The target was ketosteroid isomerase from a Deltaproteobacteria bacterium.

Target sequence: MRATHGSIDPGDPWMKTVKEATPTPAQPAQHAGLSSFRLMSTGKKEEWIALFAEDCLFEDPVGVSPLDPAGKGHRKSGLAAFWEKSIGLGKMTVECRKAKPRGKECAFLVDSKNEVAGYPPLEVEAIVIYRVNDAGKIISVRAFWEYDTSVQSTLPV

Starting minibinder sequence: GISEEARKALIFAVQYIRHKKIKGEPKEELEEKMEVFLELMKKLDEEAKEVLKKEFDKILAAM

Co-folded model of the target and the binder:
């Protein structure tokens, strides 16, 4: 059983709010990850991509998968395709259950749900590590969750 | 051909089953979900249903 937390106040200090024209957040990777989850949950594809540095590496899941058959991750130029074949398949919601920030890195425990009308929802629990650069742009996302790679798909994508 | 809506549904259904399989969901429960997906796909696009059935057969054969 995961550690019990007390009631979470909407103003809880670990839930940072970004203000226009504000200084660098104290926990920039946590801020970037929470922004990423919010943008995924609100369908903001281009704003989501804009969070990423030009030299980023996005791995979701880490390792070999149908969307990453070489297991090398996705560069920024591949994020639009990744969105269309994963996040954007339906209505995505991503909820942060826990965040453990260390400045330019943050580990998250997240629950995602992807819903297509009339279909059972796809629910995934993942551990996700975000890293950002000095500008607060995402340079690394490593999502750890289980995916069956034992069967080669021939879907037309 | 297969519409964009049907393509997304195909990808979703296969992702669903492959994730549940690796998480240890029993074969009987996977087969029940497969039938739900096939029924819904038939209503959307008969050609897409046949594509989905072939993918599901491959997954079952690997079990």
């Amino acid at each position: 059983m995961r550690a019990t937390h007390g009631s979470i106040d909407p103003g809880d200090p670990w839930m940072k709010t970004v203000k226009e024209a504000t200084p660098t957040p104290a926990q920039p990777a946590q801020h970037a990850g929470l922004s990423s989850f919010r943008l995924m949950s609100t369908g903001k594809k281009e704003e989501w991509i804009a969070l990423f540095a030009e030299d980023c590496l996005f791995e979701d899941p880490v390792g070999v998968s149908p969307l990453d058959p070489a297991g090398k991750g996705h560069r920024k130029s591949g994020l639009a395709a990744f969105w269309e074949k994963s996040i954007g398949l339906g209505k995505m919601t991503v909820e942060c259950r826990k965040a453990k920030p260390r400045g330019k890195e943050c580990a998250f425990l997240v629950d995602s749900k992807n819903e297509v009308a009339g279909y059972p929802p796809l629910e995934v629990e993942a551990i996700v590590i975000y890293r950002v650069n000095d500008a607060g742009k995402i340079i690394s996302v490593r999502a750890f969750w289980e995916y069956d790679t034992s069967v080669q798909s021939t879907l037309p994508v | 051909g297969i519409s964009e809506e049907a393509r997304k549904a195909l990808i979703f259904a296969v992702q669903y089953i492959r994730h549940k399989k690796i998480k240890g969901e029993p074969k009987e429960e996977l087969e029940e979900k497969m039938e739900v997906f096939l029924e819904l796909m038939k209503k959307l696009d008969e050609e897409a249903k046949e594509v989905l059935k072939k993918e599901f057969d491959k997954i079952l054969a690997a079990m």

All structures and effects on binding described here were computed rather than measured, and they may be mistaken.

## Step 1: positions 16, 23 and 58

The binder received three swaps: Y to W at position 16, K to F at position 23 and K to S at position 58. Y16 had rested against the target's P120, P121 and L122, K23 had formed a salt bridge with E146, and K58 had hydrogen-bonded to T154.

The combination was expected to reduce affinity sharply and was dropped. The variant could not be placed reliably on the target, and no single swap could be blamed.

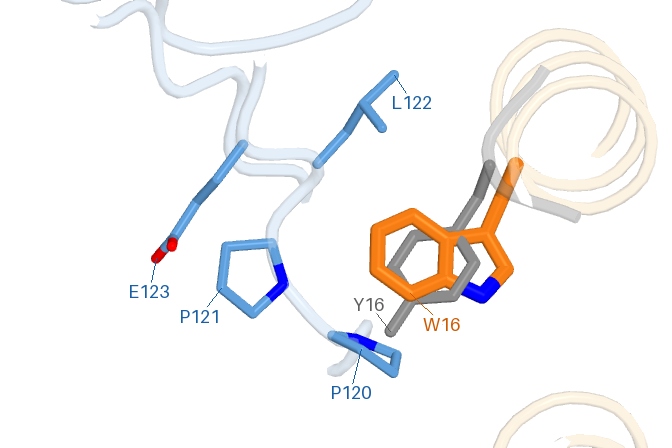
Y to W at position 16, overlaid on the earlier pose near P120, P121 and L122, with the old side chain gray, the new one orange and target residues blue. Dashes in these pictures mark polar contacts in a single prediction; the text goes by what most predictions agree on, which may be fewer bonds.

## Step 2: position 18

The swap was R to Y at position 18, in the first helix. R18 had lain against the target's Y147 and D148 and hydrogen-bonded to the backbone of D148 and V151.

A large reduction in affinity was expected, and arginine stayed. No dependable pose emerged. Tyrosine probably could not replace a long, positive side chain able to donate hydrogen bonds in several directions beside an acidic residue.

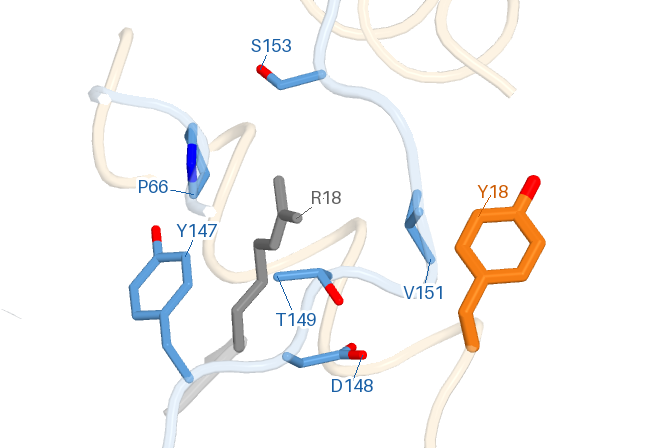
R to Y at position 18, overlaid on the earlier pose near the target's Y147, D148 and V151.

## Step 3: positions 18, 23 and 55

This step combined R to K at position 18, K to W at position 23 and E to Q at position 55. R18 had gripped the target's loop around D148, K23 had paired with E146, and E55 had hydrogen-bonded to T154 and touched L155.

These swaps were expected to reduce affinity greatly and were discarded. The pose became uncertain. Lysine kept the charge but lacked arginine's branched tip, which may have mattered, although the other swaps could also have been responsible.

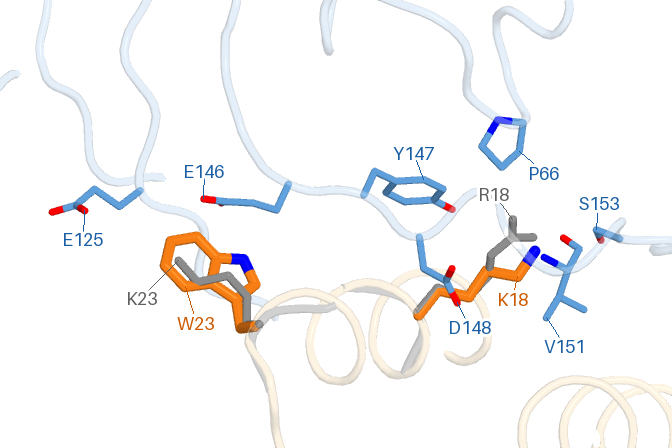
K to W at position 23 and R to K at position 18, overlaid on the earlier pose near the target's E146, Y147 and D148.

## Step 4: position 22

I to G at position 22 removed a first-helix side chain that had leaned on the target's acidic E146 and D148.

The swap was expected to enhance affinity, making this the best design so far. G22 only grazed the target, but the binder's R18 gained a backbone-to-backbone hydrogen bond with D148 and contact with P66, while A9 reached Y119. Removing bulk may have let the helix settle closer. The gain came even though the binder's K8 and K23 lost their salt bridges to E84 and E146.

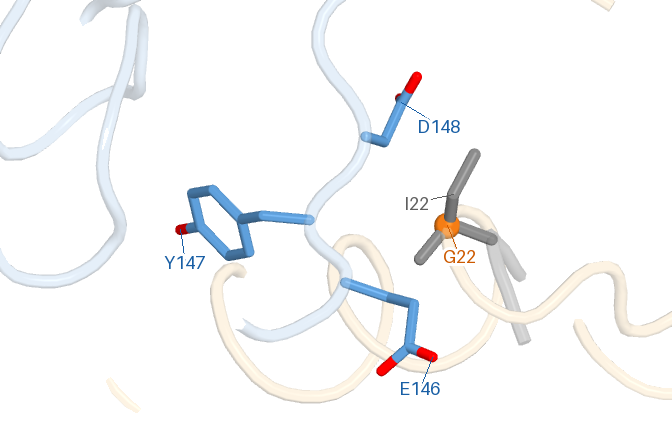
I to G at position 22, beside the target's E146, Y147 and D148.

## Step 5: position 12

Next came F to M at position 12. F12 had nestled among the target's N114, V116, Y119, P121 and L122, a mostly nonpolar patch.

Expected affinity was essentially unchanged, so the swap was not kept. M12 held N114, V116 and L122 and traded Y119 and P121 for L89. A flexible, nonpolar chain apparently filled the site about as well as the ring.

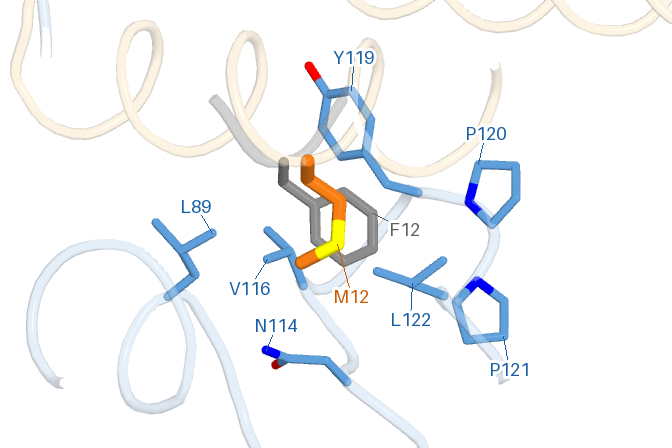
F to M at position 12, among the target's L89, N114, V116 and L122.

## Step 6: positions 10, 18 and 55

The swaps were L to V at position 10, R to K at position 18 and E to Y at position 55. L10 and E55 had both touched the target's P156, while R18 had contacted P66 and Y147 and hydrogen-bonded to the backbone of D148 and V151.

Affinity was expected to fall steeply, and the set was rejected. Its placement could not be trusted. Losing R18 was a plausible cause, given step 2, though lysine was never tested there alone.

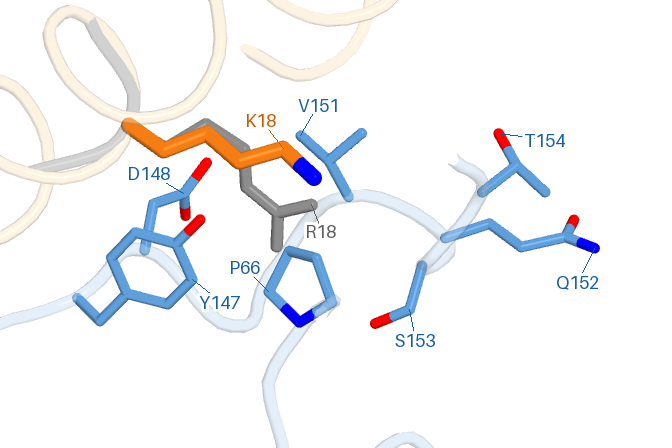
R to K at position 18, overlaid on the earlier pose near the target's P66, D148 and V151.

## Step 7: position 12

F to N at position 12 put a small amide where the ring had met the target's V116, Y119, P121 and L122.

This was expected to reduce affinity severely, so phenylalanine remained. No convincing pose was found. Asparagine was probably too small and too polar to cover the patch.

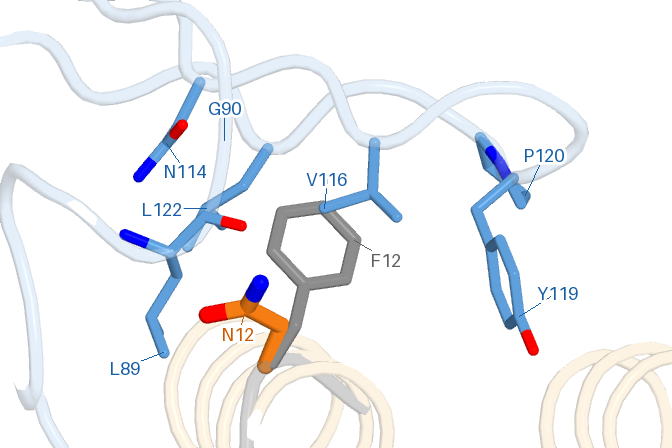
F to N at position 12, overlaid on the earlier pose near the target's N114, V116 and L122.

## Step 8: position 22

G to M at position 22 added a long side chain where glycine had skimmed the target's E146, Y147 and D148.

A reduction in affinity was expected, and glycine was retained. M22 pressed against those residues and the salt bridges of the binder's K8 and K23 returned, but R18 lost P66 and A9 lost Y119. This largely reversed step 4, suggesting that bulk here hindered the seating of the helix.

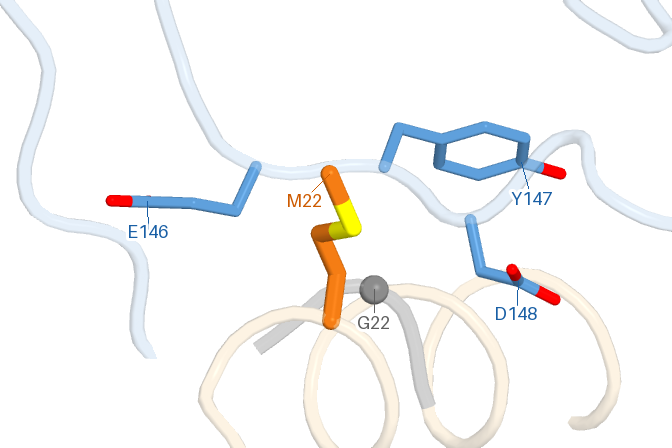
G to M at position 22, beside the target's E146, Y147 and D148.

## Step 9: position 21

The swap was K to R at position 21. K21 had formed a salt bridge with the target's D148 and a hydrogen bond with S150.

No real change in affinity was expected, and lysine stayed. R21 made the same interactions, so either positive side chain seemed adequate.

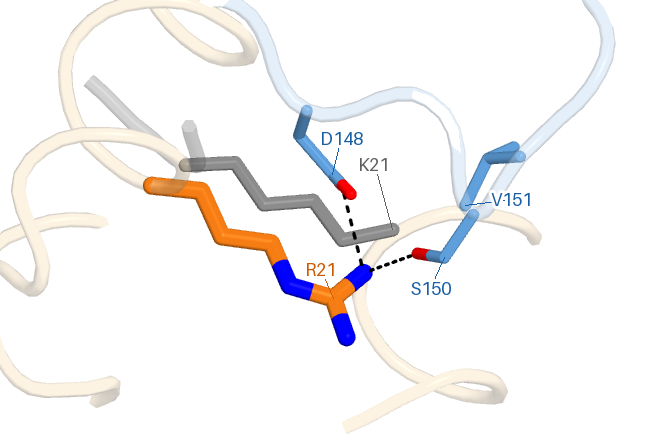
K to R at position 21, near the target's D148 and S150.

## Step 10: position 12

F to H at position 12 exchanged the ring lying against the target's N114, V116, Y119, P121 and L122 for a smaller, polar one.

Histidine was expected to enhance affinity and joined G22 in the best design so far. H12 still touched V116, P121 and L122 and added a hydrogen bond to the backbone of P120. It probably offered both a ring to cover the patch, which asparagine lacked, and a well-placed polar atom. The binder's M41 also reached Y119.

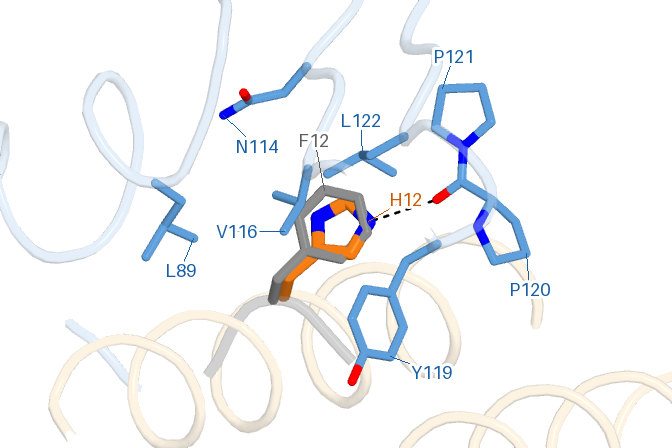
F to H at position 12, among the target's V116, P120, P121 and L122.

## Step 11: position 41

In the second helix, the swap was M to I at position 41, where methionine had touched the target's Y119.

Affinity was expected to stay about level, and the swap was set aside. I41 only brushed Y119, suggesting that this contact contributed little.

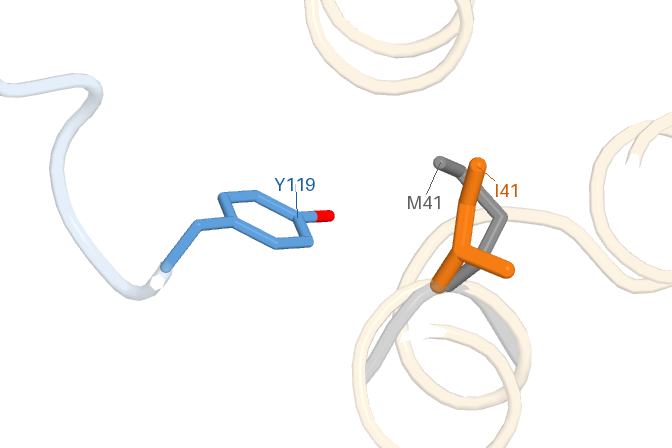
M to I at position 41, near the target's Y119.

## Step 12: positions 15, 33 and 41

This step joined Q to R at position 15, K to L at position 33 and M to L at position 41. Q15 had hydrogen-bonded to the backbone of the target's K85 and touched Y147. K33 had made no lasting target contact, and M41 had met Y119.

Together the swaps were expected to enhance affinity, and all were carried forward. R15 lay against S86, Y147 and V157 and hydrogen-bonded to Y147, whereas L33 stayed off the target and L41 scarcely reached Y119. Arginine's longer reach was the likeliest explanation, but it was not tested alone.

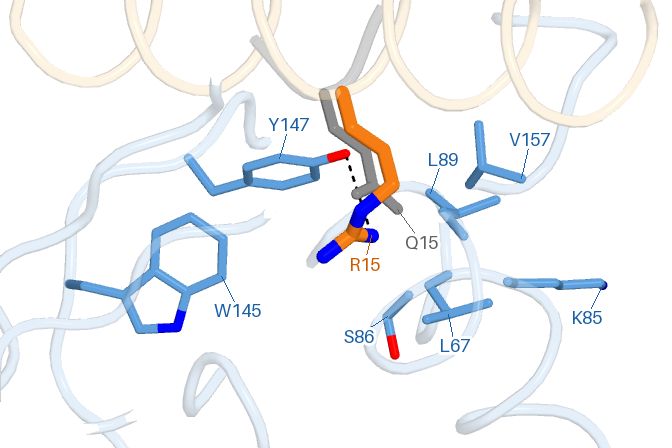
Q to R at position 15, near the target's K85, S86, Y147 and V157.

## Step 13: position 12

H to Y at position 12 replaced the ring that had touched the target's V116, P121 and L122 and bonded to the P120 backbone.

The swap was expected to reduce affinity drastically and was abandoned. The binder shifted, Y12 made no lasting contact, and its R15 lost S86 and Y147. Since phenylalanine had fitted, tyrosine's extra hydroxyl may have been too much for the space.

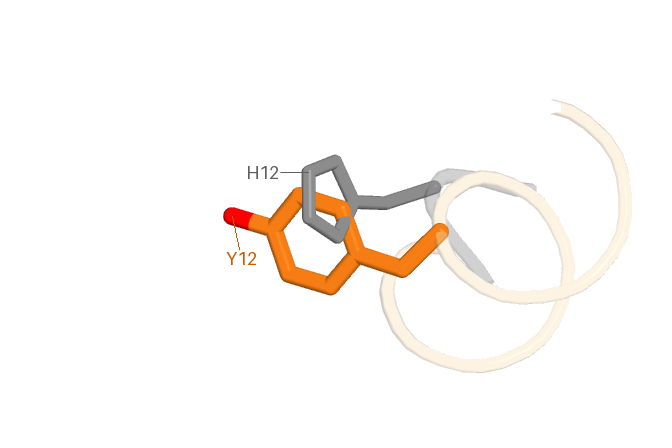
H to Y at position 12, with the old binder overlaid on the new pose and no target residue near enough to draw.

## Step 14: position 19

The swap was H to R at position 19. H19 had sat against the target's L122, V124, W145 and E146 and hydrogen-bonded to the E146 backbone.

Much lower affinity was expected, so histidine stayed. R19 found no stable partner, and the binder's V14 and Y16 lost L155 and L122. A long, charged chain probably suited this largely hydrophobic site poorly.

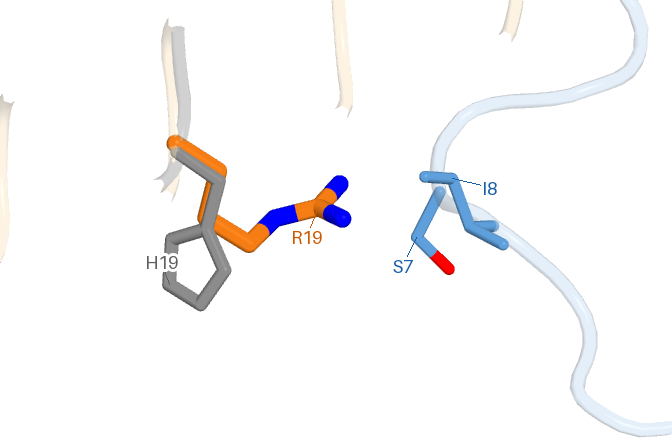
H to R at position 19, with the old binder overlaid on the new pose near the target's S7 and I8.

## Step 15: position 62

Near the end of the third helix, A to I at position 62 enlarged a residue that had just grazed the target's S150.

The swap was expected to leave affinity much as it was and was not adopted. I62 contacted S150 and V151, but extra contact at this edge apparently added little.

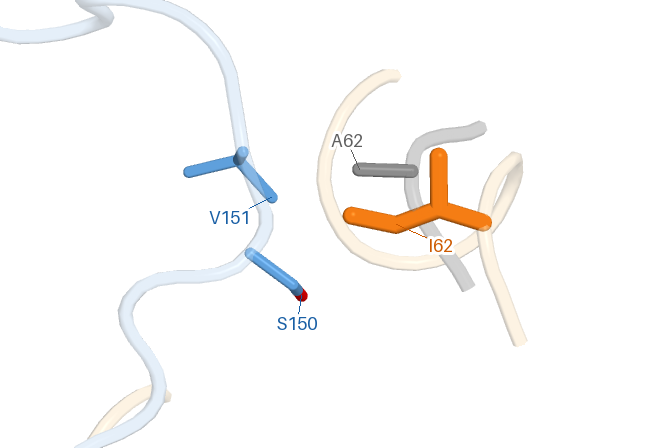
A to I at position 62, near the target's S150 and V151.

## Step 16: positions 23, 40 and 41

The swaps were K to M at position 23, L to F at position 40 and L to M at position 41. K23 had rested on the target's E146 and L40 on Y119, which L41 had only brushed.

The set was expected to reduce affinity and was dropped. M23 still touched E146, F40 met both Y119 and P120, and M41 remained marginal. The contacts did not explain the loss, though removing a positive charge near E146 could have contributed.

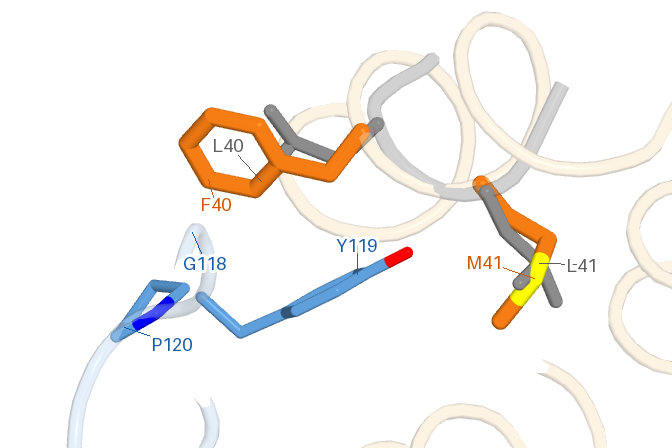
L to F at position 40 and L to M at position 41, near the target's Y119 and P120.

## Step 17: position 62

A to S at position 62 added a hydroxyl where alanine had lightly touched the target's S150.

Expected affinity hardly moved, and alanine remained. S62 likewise only skimmed S150, consistent with a tolerant position at the rim.

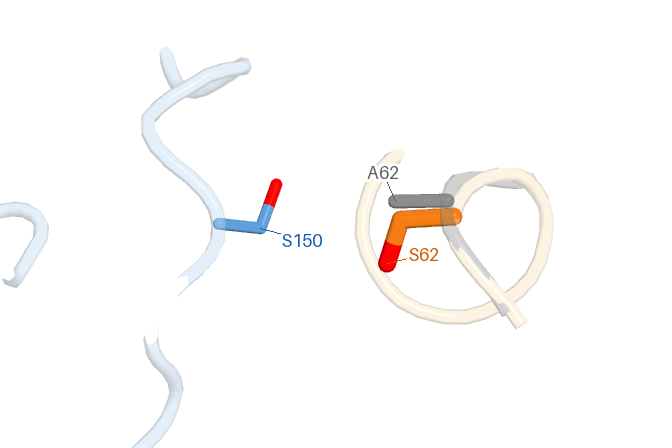
A to S at position 62, near the target's S150.

## Step 18: position 55

The swap was E to V at position 55, in the third helix. E55 had hydrogen-bonded to the target's S153 and T154 and touched L155.

Little difference in affinity was expected, and glutamate was kept. V55 lost the hydrogen bonds and only just reached L155. Those bonds may have been worth little because water could satisfy the same groups.

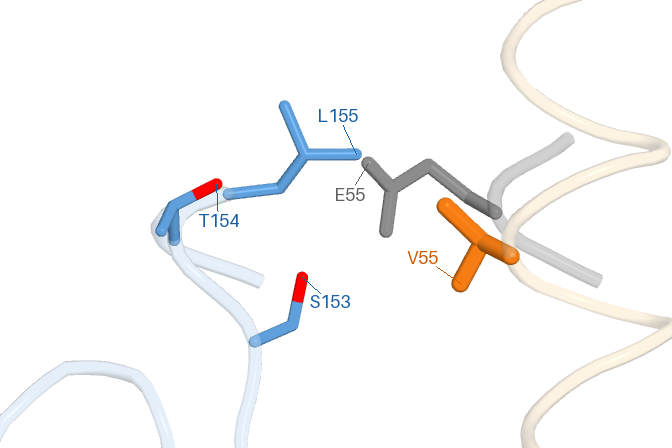
E to V at position 55, near the target's S153, T154 and L155.

## Step 19: positions 11, 15 and 41

This step combined I to L at position 11, R to Q at position 15 and L to K at position 41. I11 had contacted the target's L89 and V157, R15 had met S86, Y147 and V157, and L41 had grazed Y119.

The swaps were expected to reduce affinity heavily and were rejected. L11 traded V157 for L155, Q15 touched only L122, and K41 lay against Y119. Losing arginine's hold on Y147 probably contributed, but the effects could not be separated.

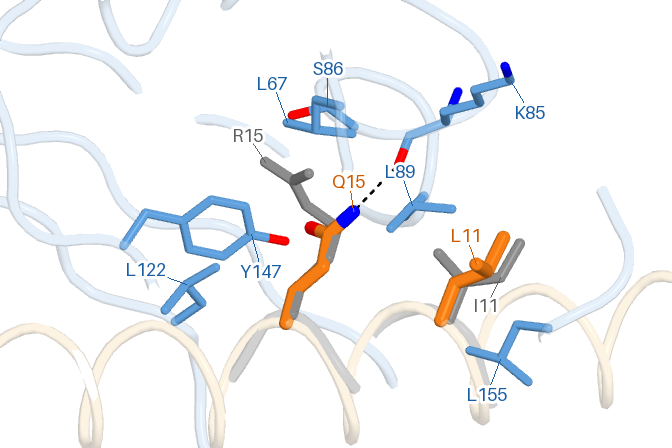
R to Q at position 15 and I to L at position 11, near the target's S86, L89, Y147 and L155.

## The final design

The best design overall came from step 12 and carried H12, R15, G22, L33 and L41. Its modelled interface was confident, and its expected affinity was far greater than that of the starting design.

Final sequence: GISEEARKALIHAVRYIRHKKGKGEPKEELEELMEVFLELLKKLDEEAKEVLKKEFDKILAAM

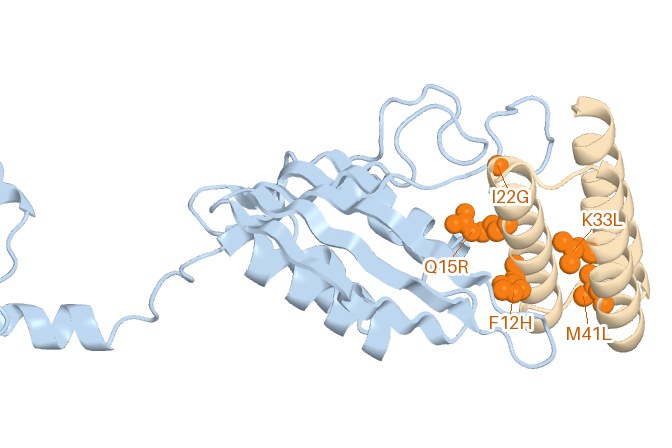
The final complex, with the target pale blue, the binder pale orange and side chains that differ from the start as orange spheres.

## What the predictions favored

The binder's first helix carried most of the interface. The predictions favored arginine at position 18, bonding to the target's loops around D148, and histidine at position 19, against L122, V124 and W145. At position 12 they preferred histidine, which covered a nonpolar patch and bonded to the P120 backbone, with phenylalanine and methionine tolerated. Position 22 did best as glycine, and position 21 accepted lysine or arginine opposite D148.

Arginine at position 15, reaching the target's Y147, appeared helpful but was only tested alongside other swaps. The binder's I11, V14, Y16, F37 and L40 supplied nonpolar contact, though none was varied alone. Positions 41, 55 and 62 were indifferent to the single swaps tried.

The predictions argued against asparagine or tyrosine at position 12, replacing R18, arginine at position 19 and bulk at position 22. Added contacts and salt bridges did not by themselves raise expected affinity; a well-seated first helix seemed to matter more.